# Nanobody variants against a putative sheath terminator protein

Target, putative sheath terminator protein: MLKIKPAAGKAIRDPLTMKLLASEGEEKPRNSFWIRRLAAGDVVEVGSTENTADDTDAAPKKRSKSK

Starting nanobody (VHH), numbered sequentially: QVQLQESGGGLVQPGGSLRLSCAASGFLMYKVFLYWVRQAPEKGLEWVSVISHKGGRKYYADSVKGRFTVSRDNAKNTLYLQMNSLKPEDAAQYYCAKDDDGRFSFDSLVRGQGTQVTVSS

Predicted starting complex, target first:
């Protein structure tokens, strides 16, 4: 089981419960859906410090093209 | 057709290192999240790592965190897993898997034949 919470400013719906993921976090199975949410930056592990600038640098935040 | 081919497994001693590769064909890796999963004889499929489209987000199972590093070379359509400080409990068949948004189980994802990692003293 993973204990995960929404990343800052995100609202994530559990497709099985139809509920939004609690802001303090919930235990969810280590399945492809929840792991995908981690990789997308939509959720973070509770108690983890790995949601750092690396996530922000690669996050879906659009960068203006300078070309 | 979508295919994945893992390689780079082998026999190492505890504390040793291996680098696994996963070559994709039939699809472009940069379009999907990619996973490493593994299966030991007495266990079901265990998630090991995930990497985002550009490699900016990487996550690991607690059992491998700090020892394994996932990476991708989208130009070569290849995924890598650098495994350092290997332990006997890391011995397993390792698979890379292509994400599929309609699936909830790693067993249902497209993966290759796997590559065997054996750690023995």
């Amino acid at each position: 089981m993973l204990k995960i919470k929404p990343a800052a400013g995100k609202a994530i719906r559990d497709p099985l419960t139809m509920k939004l993921l609690a802001s303090e976090g919930e235990e969810k199975p280590r399945n492809s859906f929840w792991i995908r949410r981690l990789a997308a930056g939509d959720v973070v592990e509770v108690g983890s410090t790995e949601n750092t600038a690396d996530d922000t640098d690669a996050a879906p935040k659009k960068r203006s093209k300078s070309k | 057709q979508v295919q994945l081919q893992e390689s780079g497994g082998g026999l190492v001693q505890p504390g040793g290192s291996l680098r696994l590769s996963c070559a994709a064909s039939g699809f472009l890796m940069y379009k999907v999240f990619l996973y490493w999963v593994r299966q030991a004889p007495e266990k079901g499929l265990e998630w090991v790592s995930v990497i985002s489209h550009k490699g900016g987000r990487k996550y690991y199972a607690d059992s491998v965190k700090g020892r394994f590093t996932v990476s991708r070379d989208n130009a070569k359509n290849t995924l890598y897993l650098q495994m350092n400080s290997l332990k006997p409990e890391d011995a397993a068949q390792y698979y890379c898997a292509k994400d599929d948004d309609g699936r909830f189980s790693f067993d249902s994802l497209v993966r290759g034949q796997g590559t065997q990692v054996t750690v023995s003293s």

All structures and effects described here were predicted by computation, not measured.

## D100→L

The D100→L mutant was predicted to bind less avidly than the starting design, which remained the baseline. D100, in the binder's CDR3, had no consistent contact with the target, and the variant could not be placed reliably, so the contacts did not explain the loss.

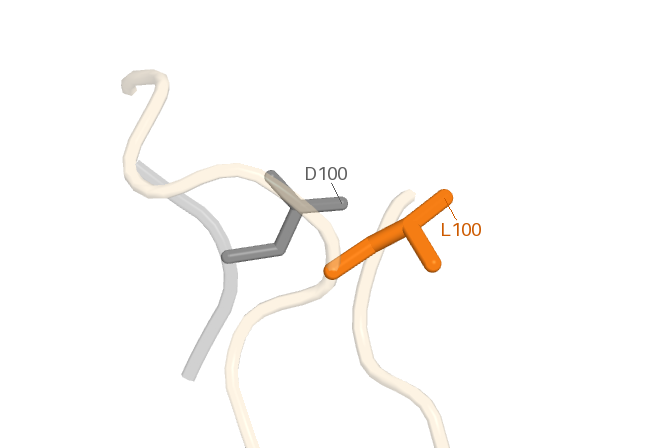
D100→L overlaid on the earlier pose, with the old side chain gray and the new one orange; target residues, otherwise blue, are too distant to be drawn. In every panel, a dashed line is a polar contact in that particular model; the text goes by what most predictions agree on, which may be fewer bonds.

## R103→S

R103→S in the binder produced tighter predicted binding than the baseline. In CDR3, R103 had made a backbone hydrogen bond to target S32. Serine bonded to both S32 and R36 of the target helix through backbone and side chain, and binder D101 gained a backbone hydrogen bond to R36. A small hydroxyl side chain probably let the loop settle closer while removing a positive charge near R36. The change was kept.

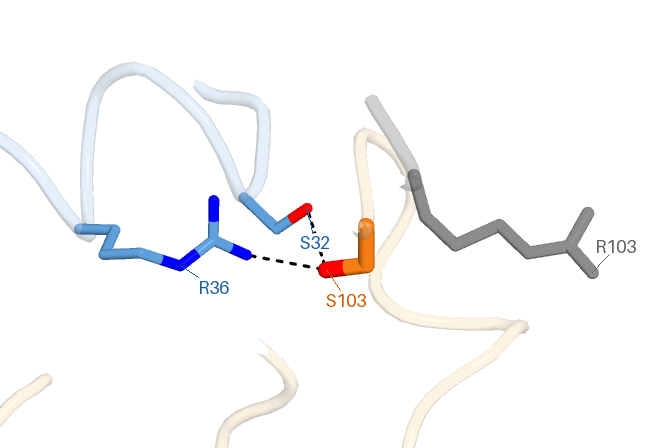
R103→S with target S32 and R36.

## G56→S/F106→L

Where G56→S/F106→L was made, predicted affinity fell sharply. G56 in CDR2 had only grazed target D54 and D55, while F106 in CDR3 had rested against target N31, S32 and I35. No dependable complex emerged, and neither change could be blamed alone.

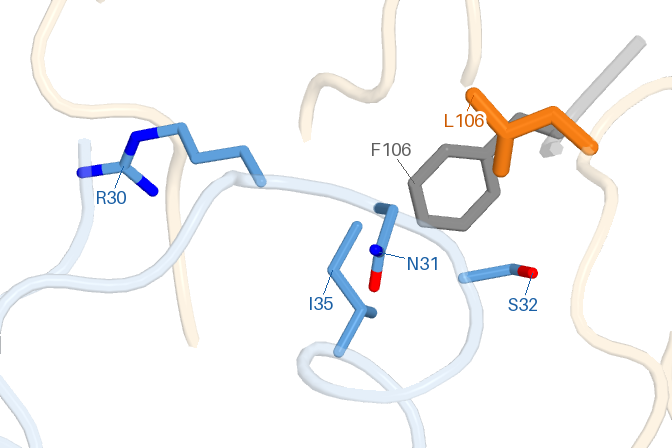
F106→L with target R30, N31, S32 and I35.

## D100→L with S103 present

The D100→L mutant was expected to bind far less avidly than the baseline. Binder D100 by now made a backbone hydrogen bond to target R36. Leucine can make that bond too, and the variant's placement was uncertain, so the cause remained unclear.

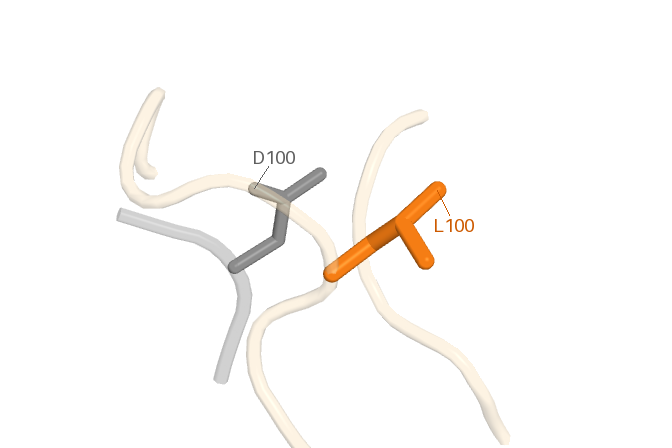
D100→L overlaid on the earlier pose, with no target residue near enough to draw.

## F33→E/K54→N/F106→Y

Compared with the baseline, F33→E/K54→N/F106→Y produced much looser predicted binding. Binder F33 in CDR1 had covered target R36, A39 and A40, K54 in CDR2 had touched target D55, and F106 had lain against target N31, S32 and I35. Putting a carboxylate against the alanines' methyl groups may have been costly, but the changes were not separated and gave no reliable structure.

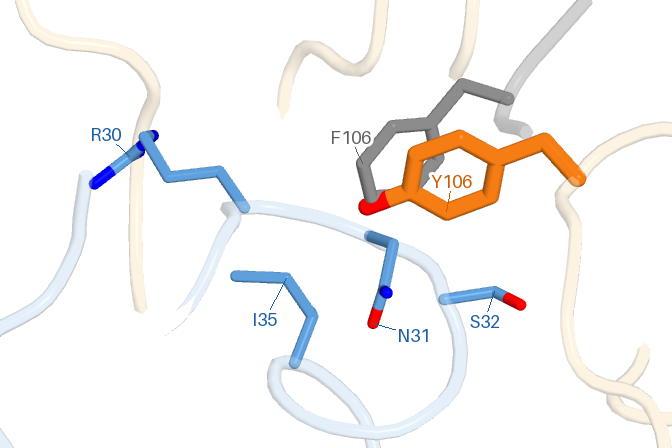
F106→Y with target R30, N31, S32 and I35.

## R57→M/Y59→H/D99→K

With R57→M/Y59→H/D99→K, computed affinity dropped far below the baseline. In CDR2, R57 had lain along target A39, A40 and G41, and Y59 against target L38. D99 in CDR3 had formed a salt bridge with target R36, which lysine would tend to repel. That reversal was a plausible cause, though it was not isolated and the binding mode was unresolved.

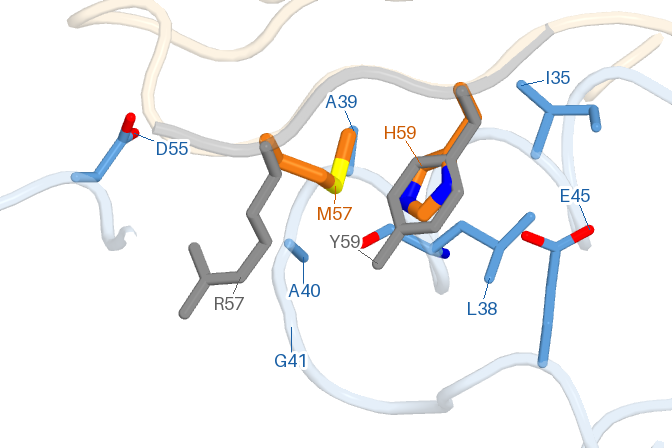
R57→M/Y59→H overlaid on the earlier pose, near target residues including L38, A39, A40 and G41.

## D101→E/F104→I

The D101→E/F104→I mutant was predicted to bind more avidly than the baseline. At CDR3 position 101, the longer glutamate kept the backbone hydrogen bond to target R36 but moved the salt bridge from R36 to R37. Binder F104 had contacted target P15 and F33; isoleucine met P15 and L16 and retained backbone bonding to target S32. A branched aliphatic group may have suited that nonpolar loop, although either change could have supplied the gain. Both were carried forward.

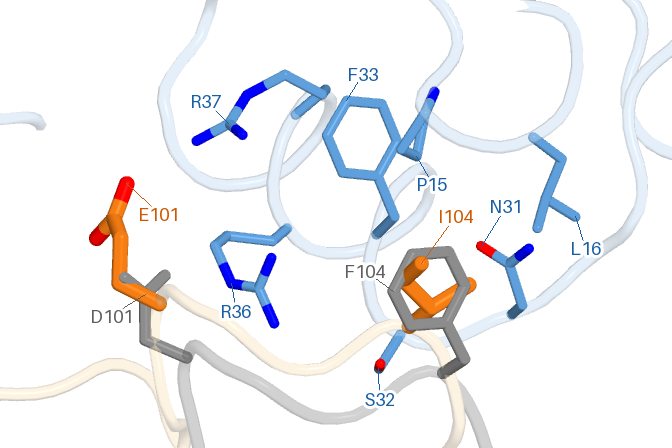
D101→E/F104→I with target residues including P15, L16, S32, F33, R36 and R37.

## S105→Y/F106→L/S108→E

S105→Y/F106→L/S108→E in CDR3 produced tighter modelled binding than the baseline. Y105 kept serine's backbone hydrogen bond to target S32 and added nonpolar contact with target L16. The smaller L106 still met target N31 and S32 but no longer reached I35. Position 108 had no lasting contact before or after.

Elsewhere, binder D100 gained a salt bridge with target R36 and binder L109 reached target S32, while E101 lost its bonds to target R36 and R37. The benefit may have come from this wider rearrangement of the loop's contacts. All three changes entered the baseline, showing that L106 was acceptable in this setting.

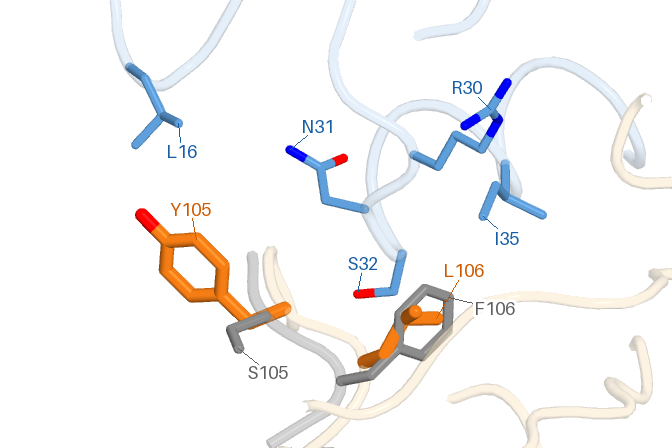
S105→Y/F106→L with target L16, R30, N31, S32 and I35.

## D99→Q/I104→T

Where D99→Q/I104→T was made, predicted affinity fell steeply. Glutamine removed the charge with which binder D99 had paired with target R36, and threonine put a smaller, polar group where I104 had met target P15 and L16. Either loss could have mattered, and no trustworthy complex was available to distinguish them.

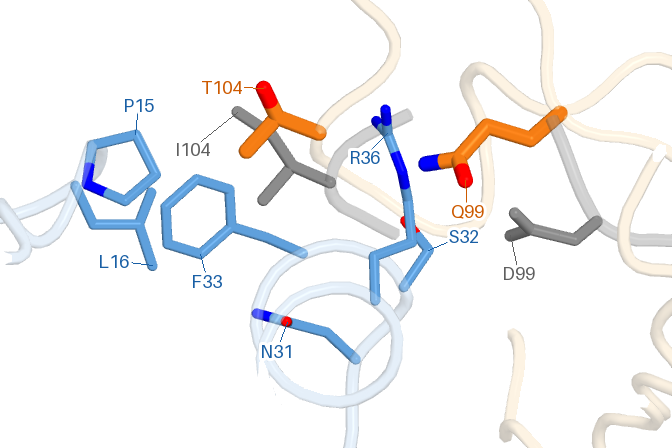
D99→Q/I104→T with target residues including P15, L16, S32 and R36.

## R57→Q

The R57→Q mutant was expected to bind much less avidly than the baseline. Arginine had stretched over target A39, A40 and G41 at the helix end, whereas glutamine only brushed L38 and A39. The binder moved, and its Y59 traded target E45 for A39. Arginine's length probably helped seat CDR2, and its charge may also have contributed.

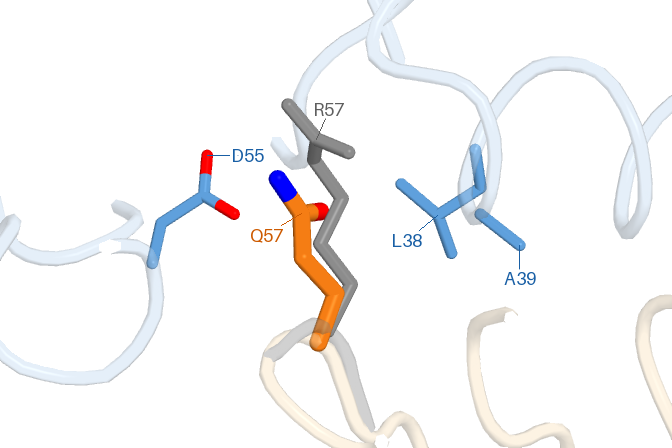
R57→Q with target L38, A39 and D55, the old binder overlaid on the new pose.

## V50→I

V50→I in CDR2 produced looser predicted binding than the baseline. Both side chains contacted target I35 and A39. Binder Y35 gained a hydrogen bond to the target S32 backbone, but Y59 exchanged target E45 for A39 and L106 lost target N31. The extra bulk seemed to disturb its surroundings without reaching anything new.

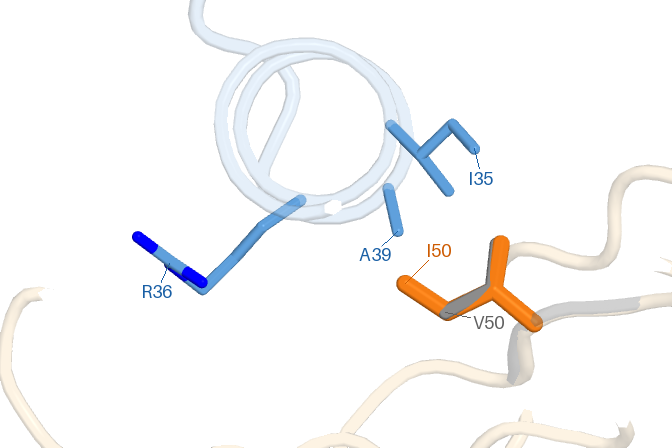
V50→I with target I35, R36 and A39, the old binder overlaid on the new pose.

## S52→R/Y59→M/L106→I

With S52→R/Y59→M/L106→I, computed affinity sank far below the baseline. S52 in CDR2 had hydrogen-bonded to target D55, Y59 had leaned on target L38 and E45, and L106 on target N31 and S32. Arginine may have been too large for serine's place, but the complex was too uncertain to single out any change.

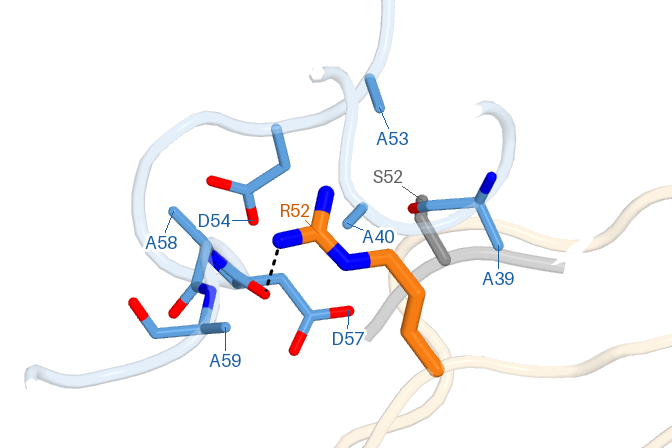
S52→R with target residues including A39, A40, D54 and D57.

## G56→N

The G56→N mutant was predicted to bind less avidly than the baseline. Binder G56 had made a backbone hydrogen bond to target D54; asparagine held no persistent contact, and the binder changed position. Glycine may have allowed a CDR2 backbone shape less accessible to other residues.

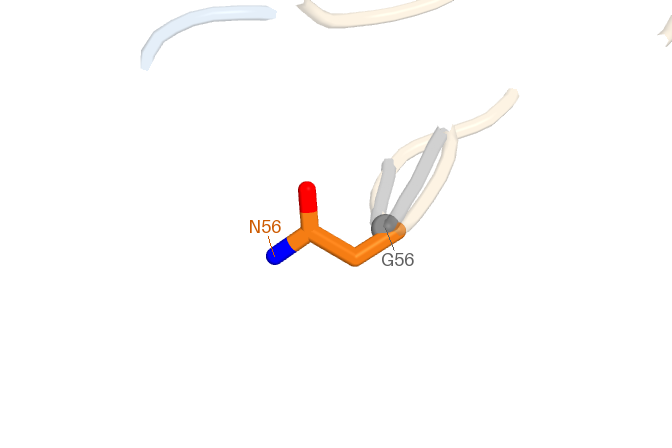
G56→N, the old binder overlaid on the new pose, with no target residue near enough to draw.

## G56→S/S103→D/D107→G

Compared with the baseline, G56→S/S103→D/D107→G produced far looser modelled binding. Binder G56 had bonded to target D54 and S103 to target S32 and R36, while D107 in CDR3 had no regular target partner. Disrupting either set of hydrogen bonds could have been responsible, but no credible placement emerged to check this.

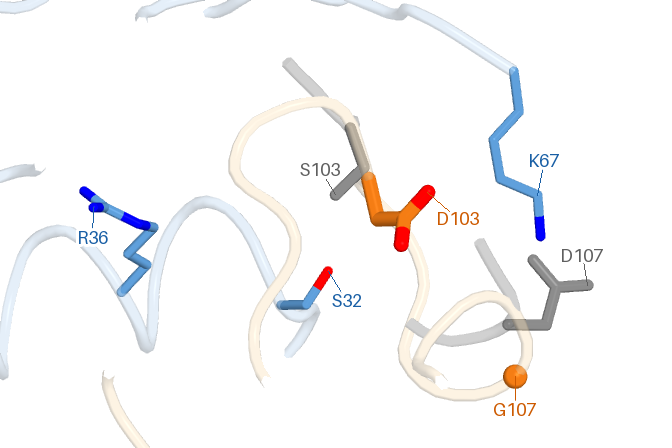
S103→D/D107→G with target S32, R36 and K67.

## F33→I/D100→N

Where F33→I/D100→N was made, predicted affinity dropped markedly. Binder I33 still touched target R36, A39 and A40, but neutral N100 lost the salt bridge and only skimmed R36. The binder resettled: its Y35 moved from target I35 to R36, H53 reached target A40, Y59 reached target I35, and R57 lost target A40 and G41. The missing ring and the missing charge could not be weighed separately.

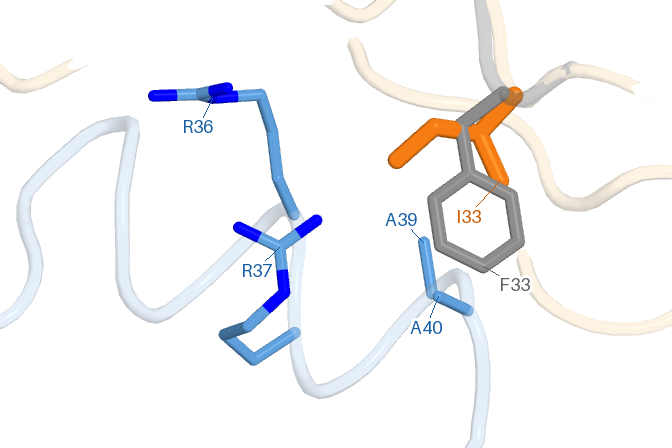
F33→I with target R36, R37, A39 and A40, the old binder overlaid on the new pose.

## D100→L with E101, S103, I104, Y105, L106 and E108 present

This D100→L mutant was predicted to bind more avidly than the baseline and was kept. Position 100 exchanged its salt bridge with target R36 for a backbone hydrogen bond, and binder Y35 gained a hydrogen bond to the target S32 backbone. Leucine's side chain made no evident target contact, so its benefit was probably indirect. The same change had lost twice before, suggesting that it depended on the remodelled CDR3.

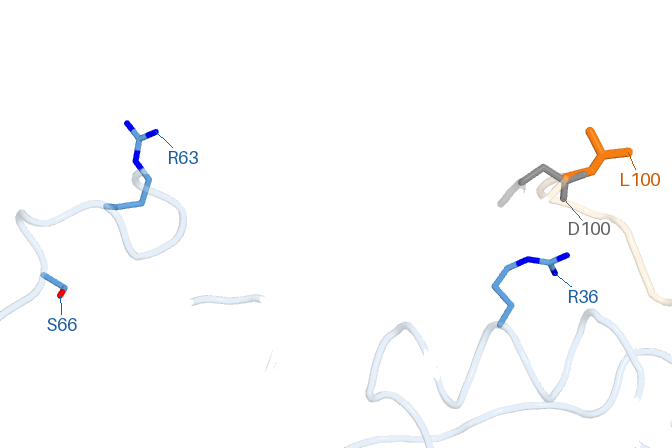
D100→L with target R36, R63 and S66.

## The resulting design

The best design carried D100→L/D101→E/R103→S/F104→I/S105→Y/F106→L/S108→E, all in CDR3. It was predicted to bind far more tightly than the start, with moderate confidence in the modelled interface.

Final sequence: QVQLQESGGGLVQPGGSLRLSCAASGFLMYKVFLYWVRQAPEKGLEWVSVISHKGGRKYYADSVKGRFTVSRDNAKNTLYLQMNSLKPEDAAQYYCAKDLEGSIYLDELVRGQGTQVTVSS

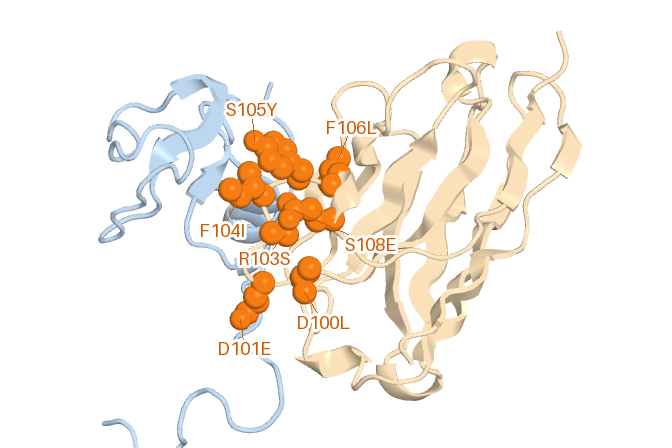
The final complex, with the target pale blue, the binder pale orange and the changed side chains as orange spheres.

## What the predictions favored

The predictions favored a binder that covered the target helix from S32 to A40. Aromatic binder residues F33, Y35, W47 and Y59 and a compact V50 supplied nonpolar surface, while the long R57 spanned the helix end. Framework D62 and K65 paired with target R30 and E45, though neither they nor Y35 and W47 were varied.

In CDR3, the favored arrangement was an acidic D99 against target R36, a small hydroxyl at 103 linking target S32 and R36, and an aliphatic I104 against target P15 and L16. Leucine at 100 was favored only after the surrounding loop had changed.

The predictions argued against glutamine at binder position 57, isoleucine at 50 and asparagine at 56, each tested alone. Replacing binder F33, removing the charge of D99, or putting aspartate at 103 or threonine at 104 also looked best avoided, although that evidence came only from combined changes.